Biochemist: A tyrosine on a target strand sits amid this site, flanked by helices. The target is an acetyltransferase from a viral metagenome, possibly just one domain: MTVDDVPKLRLEEPWMYERFIDCIASGAGPAYIVEEGANALCAFGALFEWGTNGACECWFNLIENRRMFNVSRILKRLILKLARQHKVTRMQAIVKCGSAVNNRFMRFFGFINETPNGMKNKMYNGETAFLYARCF

The starting minibinder is: SERQARKMAQQLREKMKQAPELVVTEELGPEGEVRVWKIEKKPGASREEVRETLQRILREVLASN

This is the structural model for those sequences.
Amino acid sequence: MTVDDVPKLRLEEPWMYERFIDCIASGAGPAYIVEEGANALCAFGALFEWGTNGACECWFNLIENRRMFNVSRILKRLILKLARQHKVTRMQAIVKCGSAVNNRFMRFFGFINETPNGMKNKMYNGETAFLYARCF
Amino acid sequence: SERQARKMAQQLREKMKQAPELVVTEELGPEGEVRVWKIEKKPGASREEVRETLQRILREVLASN
Repeated sequence: MTVDDVPKLRLEEPWMYERFIDCIASGAGPAYIVEEGANALCAFGALFEWGTNGACECWFNLIENRRMFNVSRILKRLILKLARQHKVTRMQAIVKCGSAVNNRFMRFFGFINETPNGMKNKMYNGETAFLYARCF
Repeated sequence: SERQARKMAQQLREKMKQAPELVVTEELGPEGEVRVWKIEKKPGASREEVRETLQRILREVLASN
């Protein structure tokens, strides 16, 4: 994995702000900011849209930098803590097929690609996506 | 820049902590220089109220940088 393969998180990015705001405002689940010093390294959140069954859809906005090893380790622990605190049975995320870095992180986090052949035209721009899930 | 990014992150966290519509807590505690902050809508706060507050905070932080 190289620095160029890691997506960048920037607080000024409109799509990052909308997902972050939507998650919190909906009340459907928590959002988290991971910081090193005063720098935001990533944002992560979960949406519990299916009542009390413990299924959630999570979203990640990861910052490319030399601290990605620490971020990934912290996120892995955070995922487990979130799952315990909210009695999660299933956590899922949609990842663009072409994002090699995000695909590696999902596997590192213990998610399994449930759609290995891809979900064609899943992204609003027509890109193919994978559905990753982790069951607890 | 890194200095500018550092300023923005600090401003965002501080403004969210001051918002009565939000609950901001440290989830995992410090590990060296890494911290994790959990942000939730306060029980009883409306969706529209929280959205407007977050949009305002974001606008203010961006305008300062």

Structural biologist: Every structure and outcome here is a computer prediction, not a measurement. That tyrosine is the target's Tyr32. The binder's second strand pairs with the strand carrying it, while the binder's helices cover a greasy patch around target Phe20, Ile21 and Ile24.

Biochemist: Assume L58F and L62T are introduced. Is binding predicted to drop?

Structural biologist: No, it should stay about level. In the binder's second helix, Phe58 keeps leucine's contacts with target Tyr17 and Ile21 and adds Phe20, while Thr62 lets go of Glu12 and Tyr17. Gain and loss may cancel. The baseline stands.

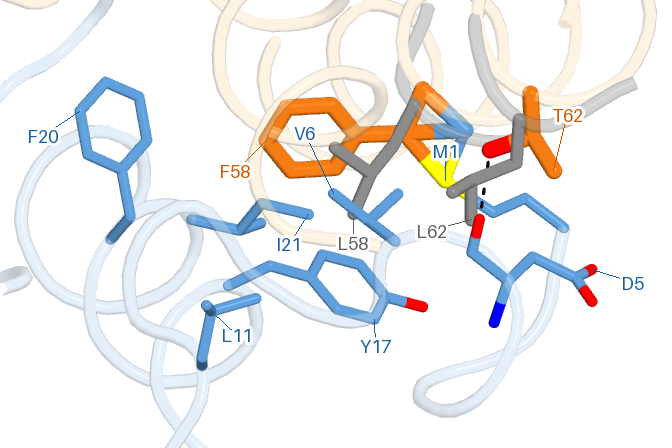
L58F and L62T near target Tyr17, Phe20 and Ile21, with old side chains gray, new ones orange and target residues blue. Here and below, any dashes link polar atoms that lie close in one sampled model; the text goes by what most predictions agree on, which may be fewer bonds.

Biochemist: Does the K38R, I39S variant bind less well in the model?

Structural biologist: No, better, and it becomes the baseline. On the second strand, Arg38 still lies against target Pro30 and Tyr32, and adds hydrogen bonds to Tyr32, Gln85 and His86. Ser39 gives up packing on target Tyr32 and Ile33 but keeps the backbone bond to Ala31. The binder also shifts, so the credit is hard to assign.

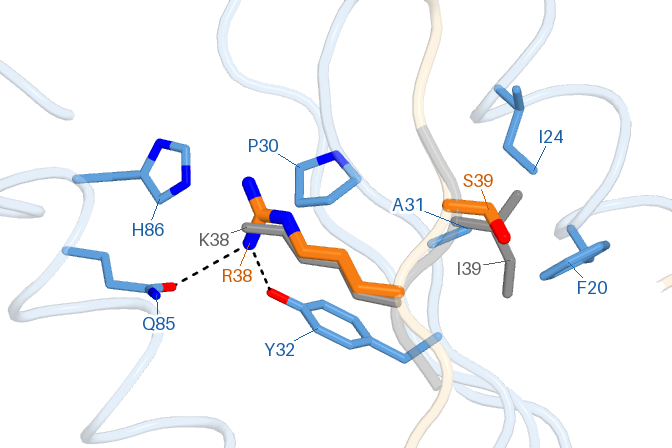
K38R and I39S with target Ile24, Ala31, Tyr32, Gln85 and His86.

Biochemist: Is the predicted effect of E33I with K41R positive, negative or null?

Structural biologist: Strongly negative. In the binder's loop, Ile33 removes a like-charge encounter with target Glu36. On the second strand, Arg41 trades contact with target Gly27 for hydrogen bonds to the Ala25 and Ser26 backbone. Neither looks harmful, so the loss is unexplained.

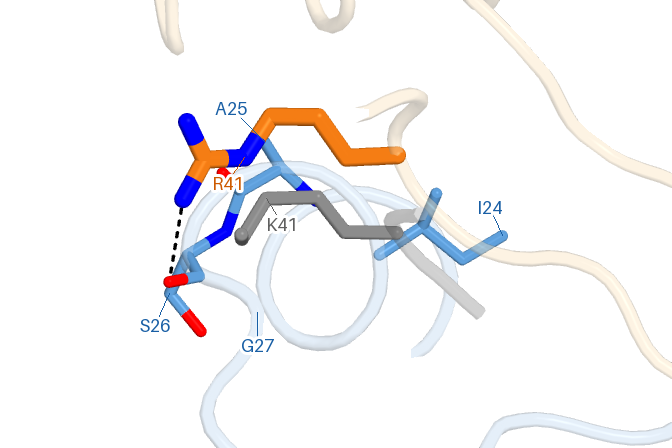
K41R beside target Ala25, Ser26 and Gly27.

Biochemist: Suppose R13G and R38N go in. Is binding expected to fall?

Structural biologist: Yes, steeply, with no reliable placement of the binder. Glycine cannot make Arg13's salt bridge to target Glu35 and may loosen the first helix. Asn38 is probably too short to reach target Gln85 and His86.

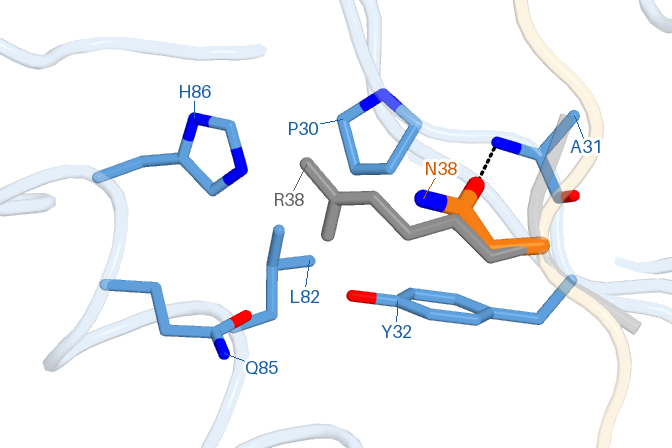
R38N near target Tyr32, Gln85 and His86.

Biochemist: Is the E40H, L54F variant predicted to bind less well?

Structural biologist: Yes, far less well, and its position is uncertain. Binder Glu40 rests on target Pro30, and Leu54 fits against Ile21, Ile24 and Ala25. A rigid ring may crowd that patch, though the histidine could also be responsible.

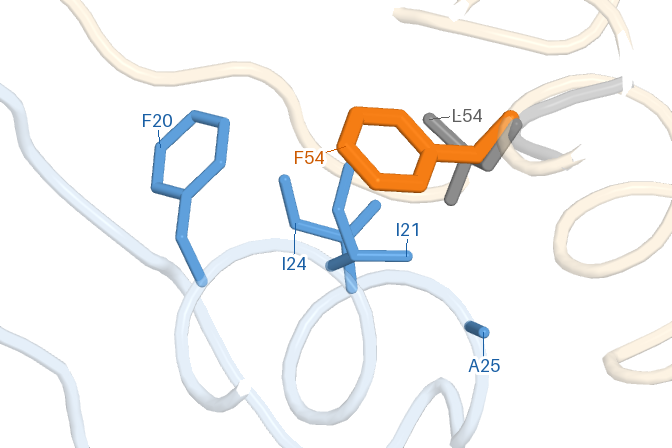
L54F, overlaid on the baseline pose, by target Ile21, Ile24 and Ala25.

Biochemist: What is the computed effect of R38Q with K41R?

Structural biologist: Strongly negative, without a trustworthy complex. Gln38 lacks arginine's charge and reach toward target Gln85 and His86, but the lysine touching target Gly27 is replaced too, so blame is unclear.

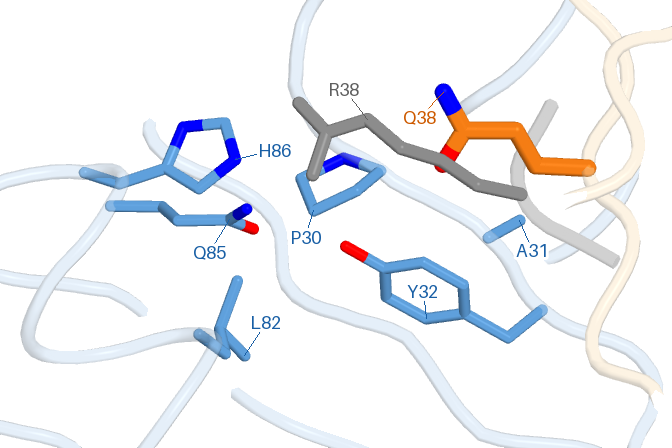
R38Q near target Tyr32, Gln85 and His86.

Biochemist: Assume R35I and L54Q. Does predicted binding drop?

Structural biologist: Yes, sharply, and no convincing pose emerges. Binder Arg35 pairs with target Glu35 through its backbone, which isoleucine could also do. I suspect Gln54, since it would bring a polar amide to the target's greasy Ile21 and Ile24.

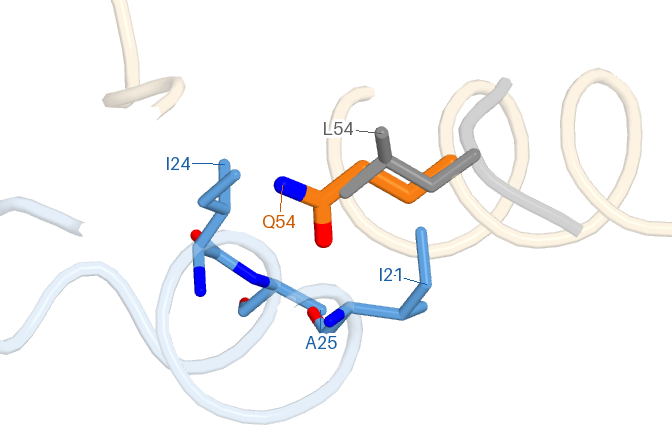
L54Q, superimposed on the baseline pose, by target Ile21, Ile24 and Ala25.

Biochemist: Does the Q10R, E33D variant bind less well in the prediction?

Structural biologist: Yes, less well. Arg10, in the first helix, leans on target Ala38, which glutamine only grazes. Asp33 makes a backbone bond to target Gly37 but keeps a negative charge in the loop near Glu36. These contacts don't account for the decline.

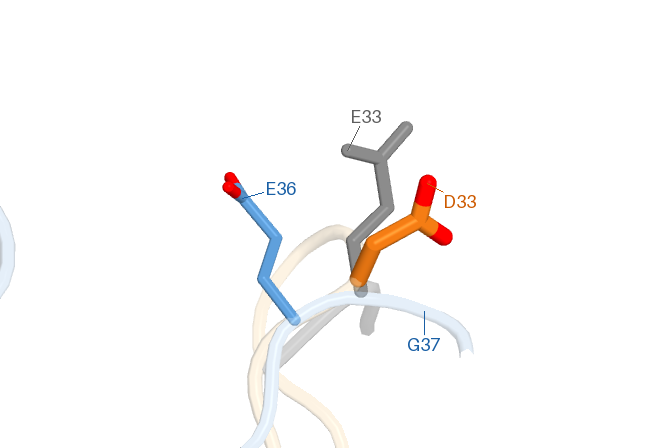
E33D beside target Glu36 and Gly37.

Biochemist: Are E2F and V50P together predicted to be positive, negative or null?

Structural biologist: Heavily negative, with no dependable docking. Binder Glu2 has no lasting contact to lose, whereas Val50 touches target Ile24. Proline lacks the backbone hydrogen a helix needs, so it plausibly distorts the second helix.

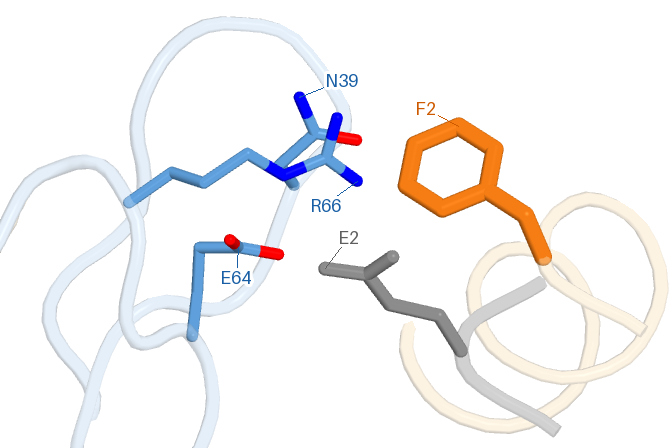
E2F, laid onto the baseline pose, near target Asn39, Glu64 and Arg66.

Biochemist: Say we introduce R13V and E33D. Should binding weaken?

Structural biologist: Yes, it is predicted to drop. Val13 touches target Ile33 but forfeits the salt bridge to Glu35, a possible cause. Asp33 now sits against target Glu36 and bonds to the Gly37 backbone, and it may contribute too.

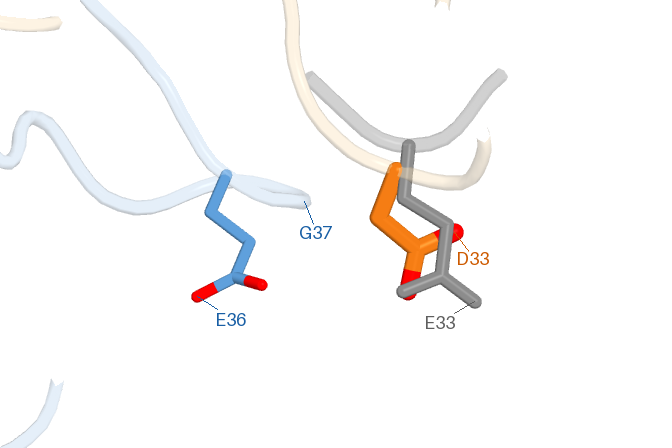
E33D with target Glu36 and Gly37.

Biochemist: Is the L12A, K41Q variant expected to bind less well?

Structural biologist: Yes, much less well. Ala12 loses leucine's hold on target Tyr17, and Gln41 only brushes Gly27. Both ends of the interface seem to loosen, and binder Ser39 also leaves target Ile24.

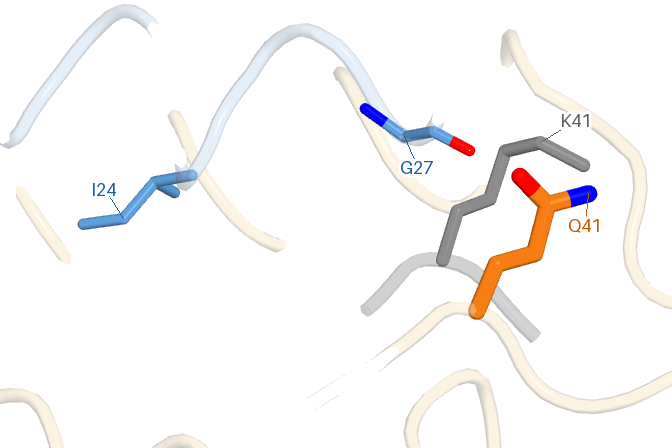
K41Q near target Ile24 and Gly27.

Biochemist: Which way do A9D and K41R move predicted affinity?

Structural biologist: Far downward. Ala9 lightly touches target Tyr17 and Ala40, whereas Asp9 meets Ile63, a poor partner for a charge. Arg41 swaps target Gly27 for the Ala25 backbone. Replacing Lys41 keeps accompanying large losses, though always alongside another mutation.

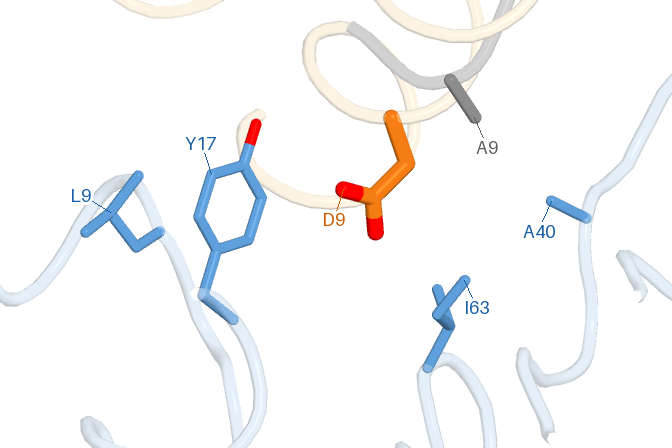
A9D among target Tyr17, Ala40 and Ile63.

Biochemist: Assume R6N and Q10I. Is binding predicted to drop?

Structural biologist: No, it stays roughly level. In the first helix, Asn6 keeps contact with target Asn39 and adds a hydrogen bond to the Ala40 backbone. Ile10 settles more fully on target Ala38 and reaches Asn39. The extra contact brings no clear benefit, so the baseline stays.

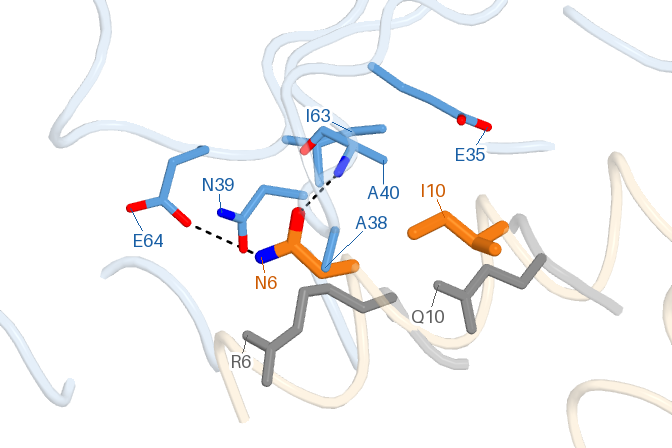
R6N and Q10I by target Ala38, Asn39 and Ala40.

Biochemist: Does the L28F, R38K variant bind less well in the model?

Structural biologist: No, better, and both mutations carry forward. On the first strand, the baseline's Leu28 has no stable contact, but Phe28 lies against target Arg77, Leu78 and Lys81. Leucine and those long charged side chains offer a nonpolar bed that probably suits a ring. Lys38 keeps target Pro30, Tyr32 and Gln85, shedding the hydrogen bonds to Tyr32 and His86. Nearby, binder Glu31 gains a salt bridge to target Arg77.

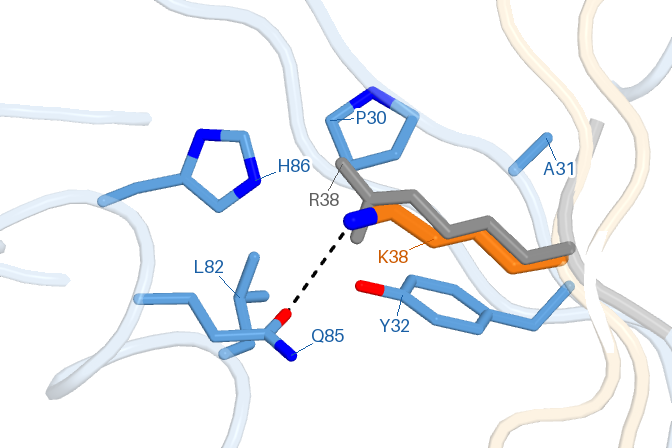
R38K with target Pro30, Tyr32, Gln85 and His86.

Biochemist: Is the predicted effect of Q11Y with R51K positive, negative or null?

Structural biologist: Negative. Binder position 11 makes no persistent contact either way. In the second helix, Lys51 still touches target Ala25 but loses arginine's salt bridge to Asp22, the likelier cause. Equal charge need not mean equal reach.

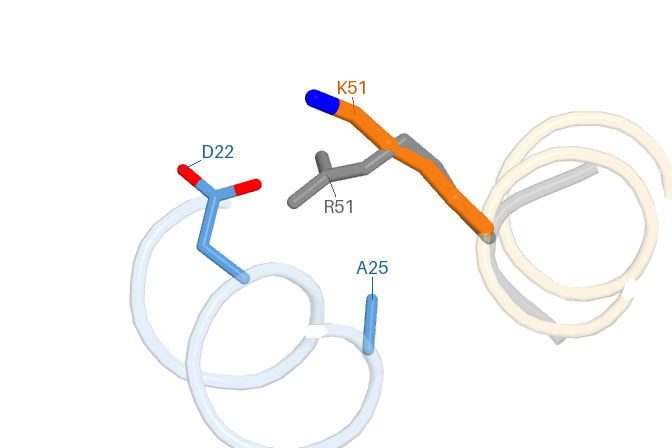
R51K beside target Asp22 and Ala25.

Biochemist: Suppose V34I and S39I are made. Is binding expected to fall?

Structural biologist: Yes, it falls. Ile34 adds target Glu36 and Asn70 to valine's contact with Ile74. Ile39 keeps the Ala31 backbone bond and packs against target Phe20, Ile24 and Ile33. However, binder Trp37 loses its packing on Phe20 and Ile33, so the added bulk may displace it.

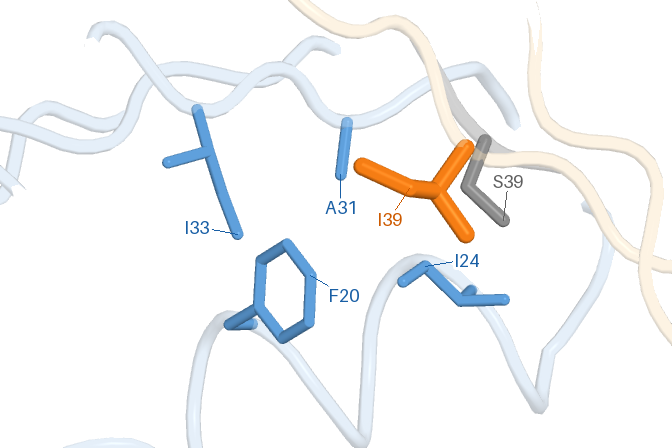
S39I among target Phe20, Ile24, Ala31 and Ile33.

Biochemist: Which candidate is best overall?

Structural biologist: The one carrying L28F and I39S, with position 38 back to lysine. It is predicted to bind better than the start, with a confidently modelled interface: SERQARKMAQQLREKMKQAPELVVTEEFGPEGEVRVWKSEKKPGASREEVRETLQRILREVLASN

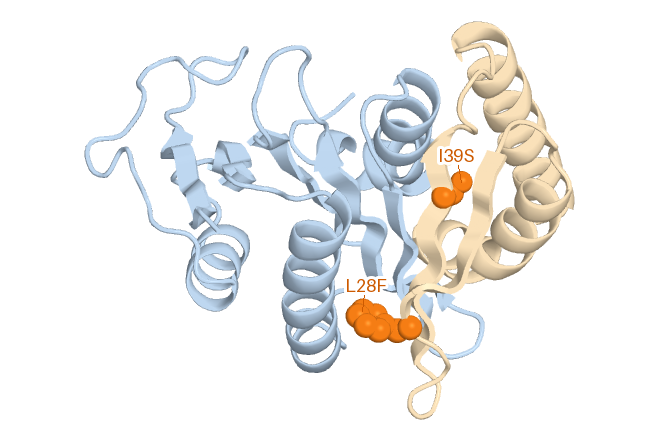
The final complex, target pale blue and binder pale orange, with side chains that differ from the start as orange spheres.

Biochemist: So what does this target want?

Structural biologist: Mutations come in pairs here, so single-residue lessons are inferences. The predictions favor a binder strand whose positions 35, 37 and 39 pair with the backbone of target Glu35, Ile33 and Ala31. Along it, they favor a small residue at 39 beside Trp37, a long positive one at 38 across target Tyr32, and lysine at 41.

They also favor an aromatic ring at binder position 28 against target Leu78, and leucines at 12 and 54 for target Tyr17 and the Ile21–Ile24 patch. Around these, binder Arg13, Arg51 and Glu31 form salt bridges with target Glu35, Asp22 and Arg77.

They argue against proline or glycine within the helices, a charge at binder position 9, a ring or amide at 54, and added bulk at 34 and 39 together. More contact alone does not mean better predicted binding.